Mutations in a minibinder against a pyridoxamine 5'-phosphate oxidase family protein

The target is a pyridoxamine 5'-phosphate oxidase family protein from Actinomycetes.

Target sequence: MSPSEATSPAARHAPAGRPGLPAPRPIAQRRADTERLLAQERHLWLASKGPRPHMVPLSYVFDGGVITMLTRRSGRTARNLAANGLVRAAFGAATDVVLIDGTVKLTDPADAPPEVRARHARLPLDPDRVEDAVSVCLTPRRVQAWRNFGEMPDRVIMHDGVWLV

Starting binder sequence: GPDDTPEERARMRRRGRRMFDRAYRTYLRLRDAVRAGREADDDDVQALAEYPFAVASAIDNDDFDAIDPRFFEQQPPFFDVLDEIMRRRQ

Computed backbone of the complex, before any changes:
């Protein structure tokens, strides 16, 4: 395990820590920390493109590399997403940044595949018991993760849907 | 919405109060179940979850008169109670 870590492009180019500041985490550690945060958090902020910027909190499940949410079909968020599926989501605290850019697919919960229905069951609301619920599935395309200035230059840890580890 | 008459806004606030009052009784039962380590009733979890879902929808549509301010005042918050229940079920 160790030899491949030592020769990775990210590990070779990581800046050394400065006195009084924490050393930047290797990119593989940032991915691991990000996935742990996504598994531990229960809510995100979702930004969608409408006539003006629109941003709401949503409950979510992170599973299978995607983020599954429920919202009202008649709501501004769902209408924005139907017109433009490009979004940004923010997770956790602003001092430990995780941002995900990606694309959204809206699905009628009744038509959702079994794996998506299993993810709905991990949310507190059963969408089958709410008439205007719509399933929102965010596929990550770009992930930024950084918690100090030393991490900002290499903050992107996923590009074009591919983890940079 | 912001263009509603004062009369329409008052009606929405009354409706919001009634919805909160119903949800609040369920919230108390579930909060107490969580504190006691008791299993949460599935119908109560659904009934409670519908209120924060409606609140999120009201925020989404800038329809704040439909939201009872007491929703934001509860300790623990409604979402924390639901999140803990769902966490225990995983």
């Amino acid at each position: 395990m160790s030899p491949s870590e030592a020769t990775s492009p990210a590990a070779r180019h990581a800046p050394a820590g400065r006195p009084g500041l924490p050393a930047p985490r290797p990119i593989a550690q940032r991915r691991a920390d990000t996935e742990r945060l996504l598994a531990q958090e229960r809510h995100l902020w979702l930004a969608s493109k409408g006539p003006r910027p629109h941003m709401v909190p949503l409950s979510y499940v992170f599973d299978g590399g995607v983020i599954t949410m429920l919202t009202r079909r008649s709501g501004r968020t769902a209408r924005n997403l139907a017109a433009n599926g490009l979004v940004r989501a923010a997770f956790g605290a602003a001092t430990d940044v995780v941002l995900i850019d990606g694309t959204v697919k809206l699905t009628d919960p009744a038509d959702a595949p079994p794996e998506v229905r299993a993810r709905h069951a991990r949310l507190p609301l059963d969408p089958d018991r709410v008439e205007d619920a719509v399933s929102v599935c965010l596929t990550p395309r770009r992930v930024q993760a950084w918690r100090n200035f030393g991490e900002m230059p290499d903050r992107v840890i996923m590009h074009d849907g591919v983890w940079l580890v | 919405g912001p263009d509603d008459t004062p009369e329409e806004r008052a009606r929405m606030r009354r409706r919001g109060r009634r919805m909160f009052d119903r949800a609040y009784r369920t919230y108390l039962r579930l909060r107490d179940a969580v504190r006691a380590g008791r299993e949460a009733d599935d119908d109560d979890v659904q009934a409670l979850a519908e209120y924060p879902f409606a609140v999120a929808s009201a925020i989404d549509n800038d329809d704040f008169d439909a939201i009872d301010p007491r929703f934001f005042e509860q300790q623990p918050p409604f979402f924390d109670v639901l999140d803990e229940i769902m966490r225990r079920r995983q």

All structures and binding effects here come from computation rather than measurement.

1. Problem: The starting binder is the first template, the best design so far. Its Met86, in helix 4, rests against target Arg122, Leu123 and Pro124. Should I prioritize tryptophan in place of Met86? Solution: No, deprioritize it; predicted binding falls sharply. No reliable bound structure emerges, perhaps because the rigid indole cannot fit where flexible methionine does.

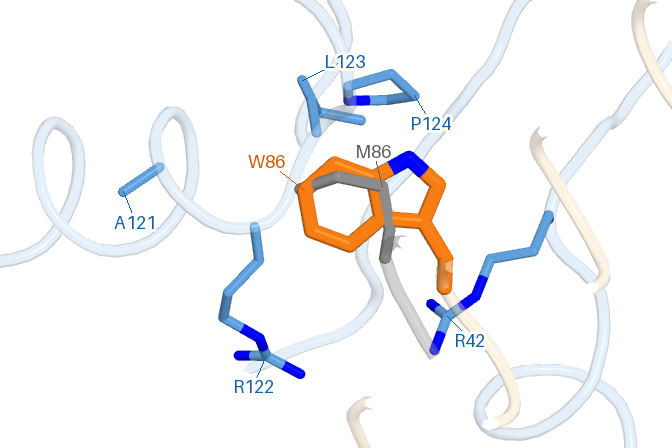
Tryptophan (orange) in place of binder Met86 (gray), with target residues including Arg122, Leu123 and Pro124 in blue. These views use one predicted model apiece and draw its polar contacts as dashes; a bond that most other predictions lack is treated as absent in the text.

2. Problem: Binder Ala49, in helix 2, touches target Pro124 and Leu125. I'm worried that tryptophan in place of Ala49 might wreck binding. Should I be? Solution: Yes, binding is predicted to worsen greatly. The binder cannot be placed with confidence. Alanine probably lets the helix lie close to this target loop, leaving little room for a large ring.

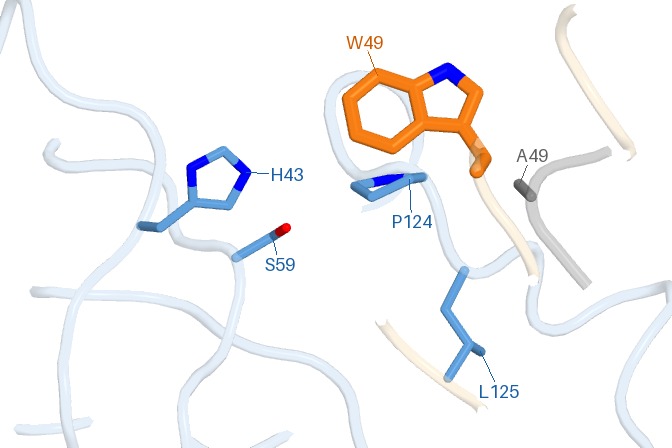
Tryptophan in place of binder Ala49, with target His43, Ser59, Pro124 and Leu125.

3. Problem: Binder Asp60, in helix 2, lies against target Gly75 and hydrogen-bonds to His54, Thr77 and the backbone of Arg76 and Thr77. Relative to the template, would tyrosine in place of Asp60 be expected to raise or lower binding? Solution: Lower it, most likely, and by a lot. The modelled complex becomes uncertain. A bulky, neutral phenol presumably cannot reproduce the hydrogen bonds of a compact carboxylate.

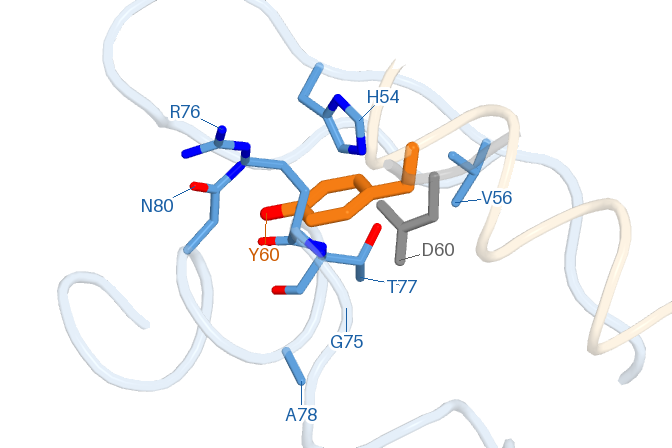
Tyrosine in place of binder Asp60, overlaid on the template's pose, with target His54, Arg76 and Thr77.

4. Problem: Binder Gln46, in helix 2, touches target Asp126 and Arg129 and hydrogen-bonds to the Asp126 backbone, while binder Asp60 engages the target's His54 and Thr77. Would tyrosines in place of both Gln46 and Asp60 help or hurt? Solution: Hurt, severely, in the prediction. No dependable binding arrangement appears. The mutation at 60 is damaging alone, so this says little about position 46.

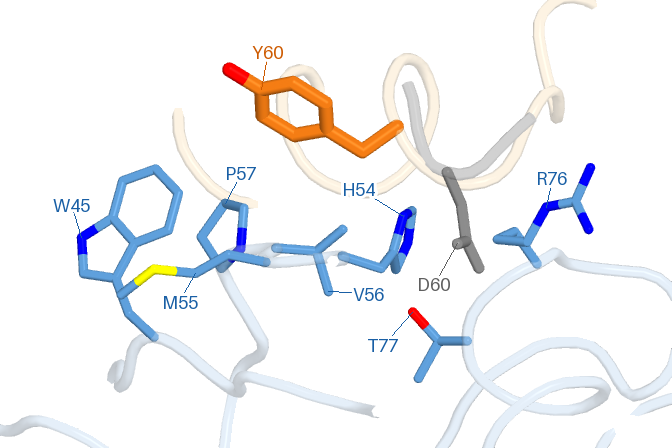
Tyrosine in place of binder Asp60, with target Trp45, His54, Val56 and Thr77.

5. Problem: In helix 2, binder Ala49 meets target Pro124 and Leu125, and binder Ser57 hydrogen-bonds to target Arg72. Should I prioritize tyrosine in place of Ala49 together with glutamine in place of Ser57? Solution: No, deprioritize the pair; computed binding drops steeply. The new contacts are too uncertain to read. Crowding at 49 would fit the tryptophan result, though the longer glutamine may also contribute.

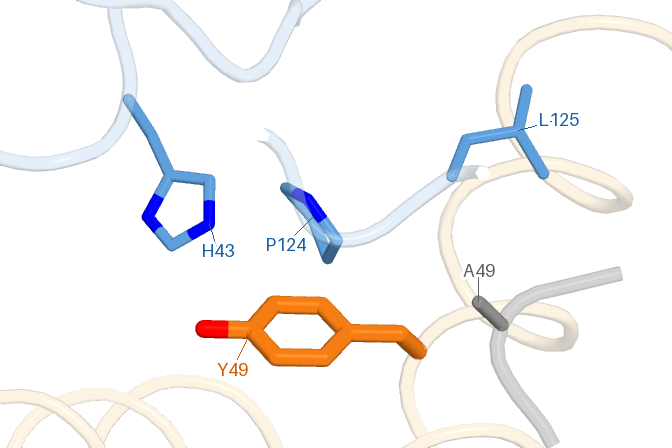
Tyrosine in place of binder Ala49, with target His43, Pro124 and Leu125.

6. Problem: Binder Met86 lies along target Arg122, Leu123 and Pro124. Should I worry that isoleucine in place of Met86 might wreck binding? Solution: No, it is predicted to enhance it, and this design becomes the template. Ile86 keeps Arg122 and Pro124 but loses Leu123. Elsewhere, binder Glu50 reaches target Leu125, and target Arg42 gains contact with binder Phe79 and a salt bridge to binder Asp80. Binder Phe53 loses target Ala133, and binder Asp83 loses its hydrogen bond to target His43. A compact hydrophobic side chain may let helix 4 settle differently, although these mixed changes offer no single explanation.

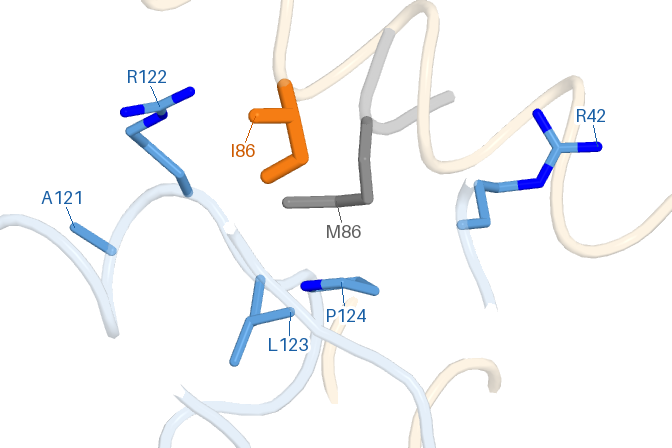
Isoleucine in place of binder Met86, with target Arg42, Arg122, Leu123 and Pro124.

7. Problem: Binder Asp60 hydrogen-bonds to target His54 and Thr77, and binder Leu82, in helix 4, touches target Pro124. Would asparagine in place of Asp60 plus valine in place of Leu82 raise or lower binding relative to the template? Solution: Lower it greatly, by the prediction. No trustworthy complex results. Losing the charge at 60 or shortening the reach of 82 could each be responsible.

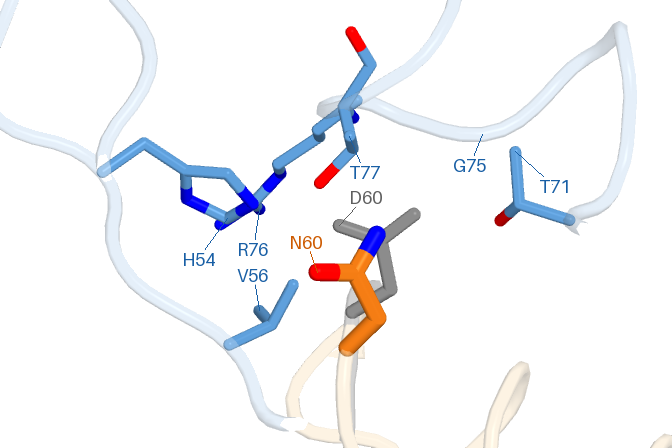
Asparagine in place of binder Asp60, overlaid on the template's pose, with target His54, Val56 and Thr77.

8. Problem: Binder Phe79, in helix 4, leans on target Arg42 and His43. Would glutamate in place of Phe79 help or hurt the interaction? Solution: Help, as modelled, so the template now carries Glu79 and Ile86. Glu79 still touches Arg42 and hydrogen-bonds to target His43 and Ser59, while binder Asp60 loses a contact with target Val56. This polar, basic patch probably suits a carboxylate better than a nonpolar ring.

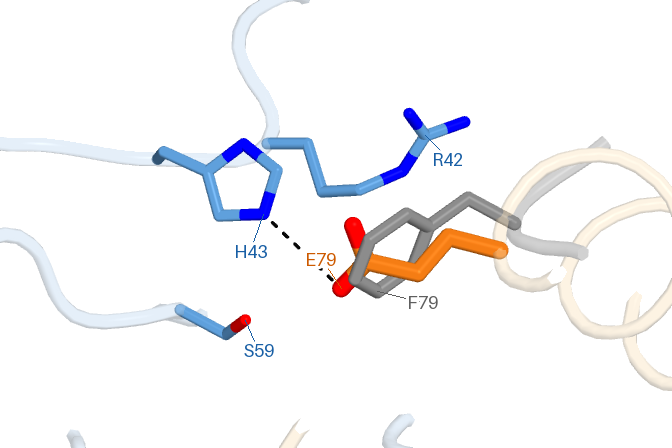
Glutamate in place of binder Phe79, with target Arg42, His43 and Ser59.

9. Problem: Binder Phe53, in helix 2, nestles against target Leu70, Thr71, Arg72 and Leu125, and binder Glu79 hydrogen-bonds to target His43 and Ser59. Should I prioritize tyrosine in place of Phe53 with glutamine in place of Glu79? Solution: No; expected binding falls a long way. The binder's placement becomes doubtful. The added hydroxyl may fit poorly, or the lost charge may matter near target Arg42; this design cannot separate the two.

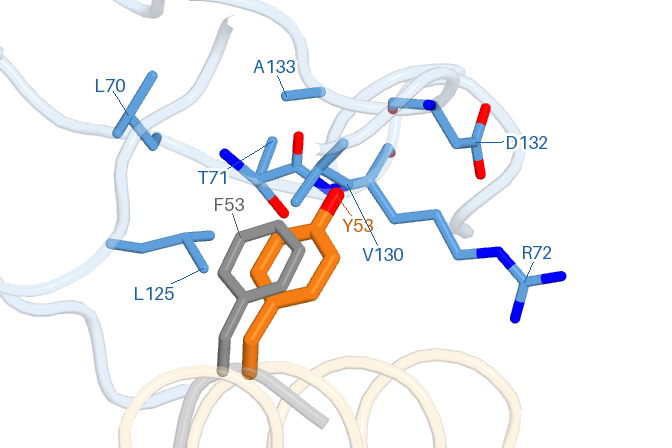
Tyrosine in place of binder Phe53, with target Leu70, Thr71, Arg72 and Leu125.

10. Problem: Binder Ala49 sits against target Pro124 and Leu125. I'm worried about glutamate in place of Ala49. Should I be? Solution: Yes, binding is predicted to become much weaker. No convincing bound position is found. Glutamate likely forces both bulk and charge against a snug, nonpolar surface.

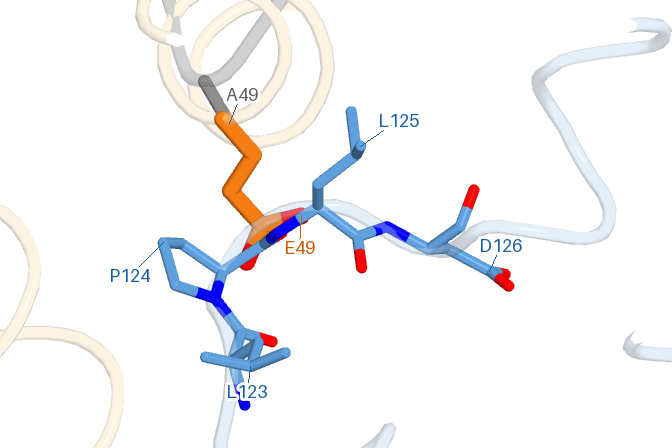
Glutamate in place of binder Ala49, overlaid on the template's pose, with target Pro124, Leu125 and Asp126.

11. Problem: Binder Asn61, in helix 2, hydrogen-bonds to the backbone of target Arg76. Relative to the template, would tyrosine in place of Asn61 be expected to raise or lower binding? Solution: Most likely lower it, and steeply. The interface cannot be modelled reliably. Tyrosine is probably too long to make the short amide's backbone bond.

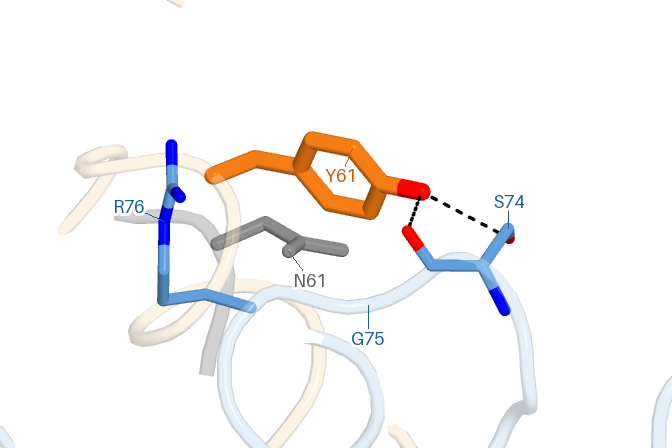
Tyrosine in place of binder Asn61, with target Ser74, Gly75 and Arg76.

12. Problem: In the template, binder Asp83 of helix 4 forms a salt bridge with target Arg42. Would glycine in place of Asp83 help or hurt? Solution: Hurt, with a large predicted loss. The bound geometry is unresolved. Glycine removes the charge and also tends to destabilize helices, and either effect could matter.

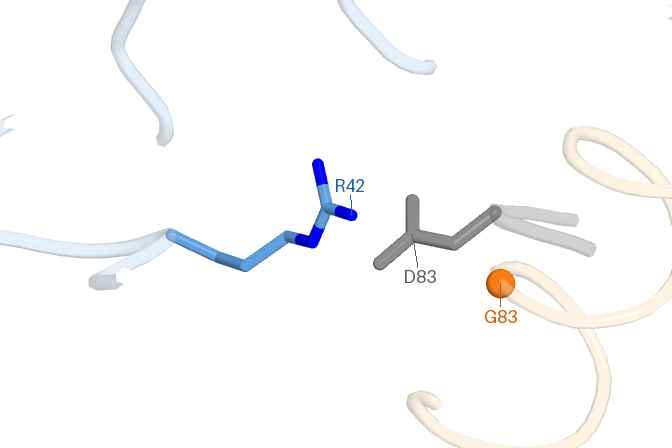
Glycine in place of binder Asp83, with target Arg42.

13. Problem: Binder Asp60 hydrogen-bonds to target His54, Thr77 and the backbone of Arg76 and Thr77. Should I prioritize valine in place of Asp60? Solution: No, deprioritize it; predicted binding plunges. No credible complex emerges. Valine is similar in size but its side chain cannot hydrogen-bond, which suggests that compactness alone is not enough here.

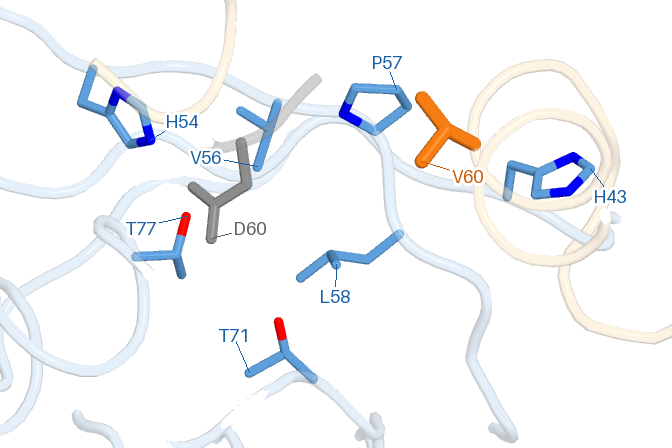
Valine in place of binder Asp60, overlaid on the template's pose, with target His54, Val56 and Thr77.

14. Problem: The ring of binder Phe53 contacts target Leu70, Thr71, Arg72 and Leu125. Might serine in place of Phe53 wreck binding? Solution: Yes, binding is predicted to worsen drastically. The binder has no well-defined position. A small, polar serine would presumably leave this largely hydrophobic site unfilled.

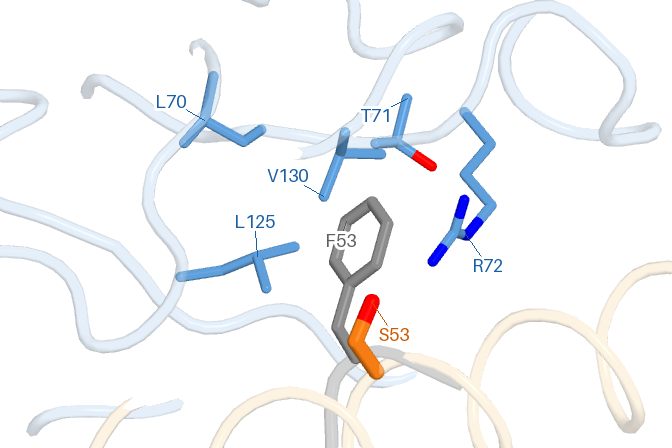
Serine in place of binder Phe53, with target Leu70, Arg72, Leu125 and Val130.

15. Problem: Binder Ala49 touches target Pro124 and Leu125, while binder Asp62, in a loop, has no consistent partner in the template. Would methionine in place of Ala49 and tyrosine in place of Asp62 raise or lower binding? Solution: Lower it, by a wide computed margin. No contacts can be assigned confidently. Even flexible methionine may be too large at 49, though the mutation at 62 could share the blame.

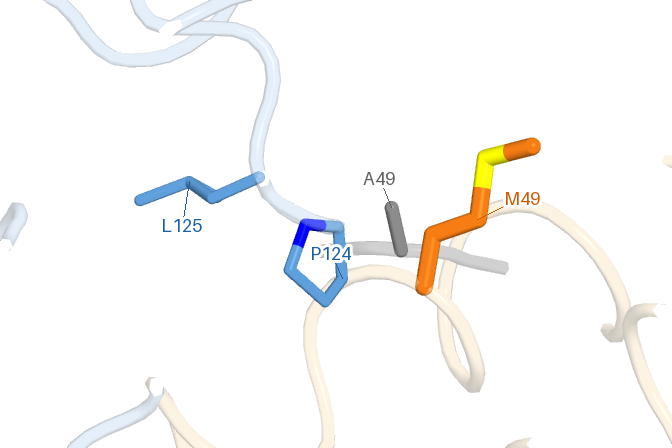
Methionine in place of binder Ala49, with target Pro124 and Leu125.

16. Problem: Binder Ala54, in helix 2, only grazes target Arg72, and binder Ile86 touches target Arg122 and Pro124. Would aspartate in place of Ala54 with methionine in place of Ile86 help or hurt? Solution: Help, in the prediction, and both mutations enter the template. Asp54 forms a salt bridge with Arg72, Met86 regains target Leu123, and binder Val45 now meets Pro124. The salt bridge is a plausible cause, since methionine fared worse than isoleucine in design 6, but neither mutation is tested alone on this template.

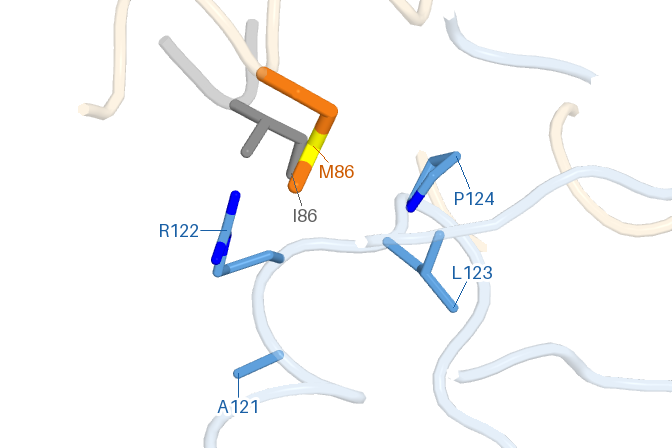
Methionine in place of binder Ile86, with target Arg122, Leu123 and Pro124.

17. Problem: Binder Phe53 now contacts target Leu70, Thr71, Arg72, Leu125 and Val130. Should I prioritize tyrosine in place of Phe53 on its own? Solution: No; predicted binding falls heavily. Tyr53 keeps those neighbours and adds hydrogen bonds to the backbone of Thr71 and Arg72. Binder Asp60 gains target Val56, while binder Met86 loses target Leu123. These contacts do not explain so large a loss. Possibly, stripping water from the hydroxyl costs more than its new bonds repay.

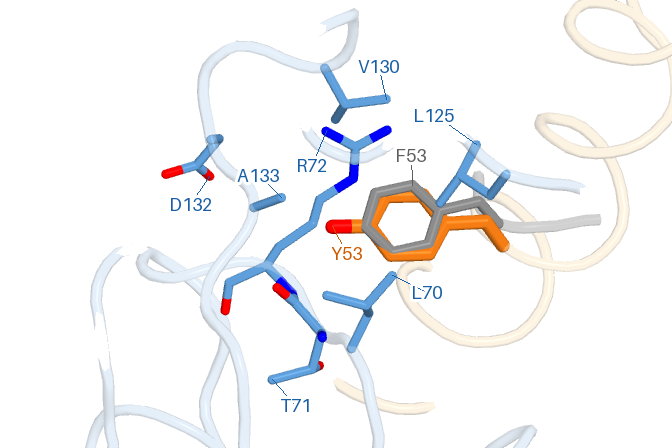
Tyrosine in place of binder Phe53, with target Leu70, Thr71, Arg72, Leu125 and Val130.

18. Problem: Binder Asp60 still hydrogen-bonds to target His54, Arg76 and Thr77. I'm worried that serine in place of Asp60 might wreck binding. Should I be? Solution: Yes, binding is predicted to be far worse, and the template stands. The complex is too uncertain to interpret. Serine is polar, but probably lacks the reach and charge to sustain this network.

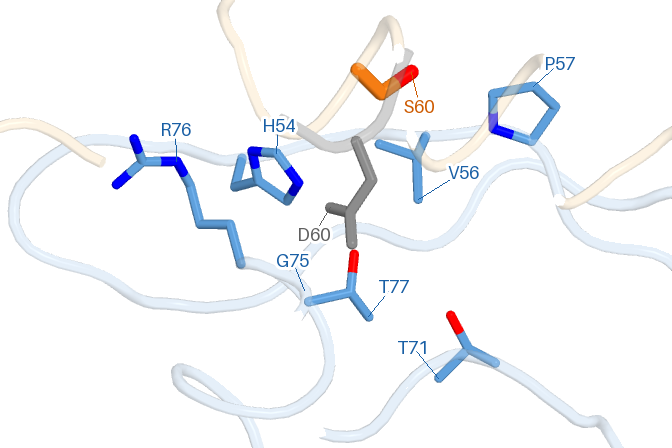
Serine in place of binder Asp60, with target His54, Gly75, Arg76 and Thr77.

The best overall is design 16: GPDDTPEERARMRRRGRRMFDRAYRTYLRLRDAVRAGREADDDDVQALAEYPFDVASAIDNDDFDAIDPRFFEQQPPFEDVLDEIMRRRQ

It differs from the start by aspartate in place of Ala54 and glutamate in place of Phe79. It is predicted to bind far better than the start, and its interface is modelled with confidence.

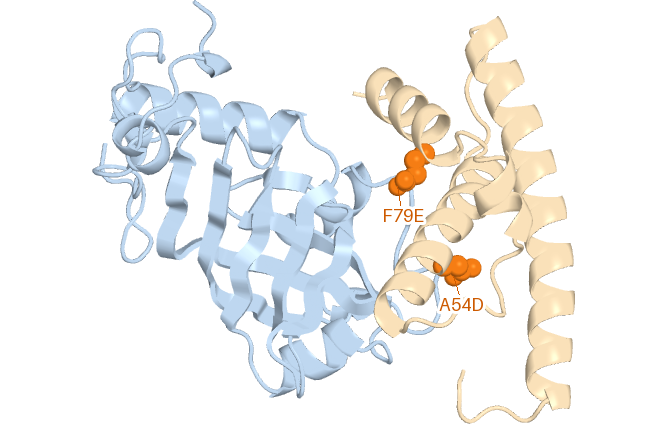
The whole final complex, with the target pale blue, the binder pale orange, and binder Asp54 and Glu79 as orange spheres.

What does this target want from a binder? Along binder helix 2, the predictions favor a small Ala49 against target Pro124 and Leu125, and a nonpolar aromatic Phe53 among target Leu70, Leu125 and Val130. They also favor short polar side chains further along: Asp60 for target His54 and Thr77, and Asn61 for the target's Arg76 backbone.

Acidic binder residues appear to suit the target's basic patches: Glu79 by His43, Asp83 by Arg42 and, less certainly, Asp54 by Arg72. On helix 4, binder Leu82 and methionine or isoleucine at 86 provide hydrophobic cover for target Pro124.

The predictions argue against larger residues at binder position 49, serine or tyrosine at 53, replacing Asp60, tyrosine at 61, glycine at 83 and tryptophan at 86. As Tyr53 shows, extra hydrogen bonds do not guarantee better predicted binding.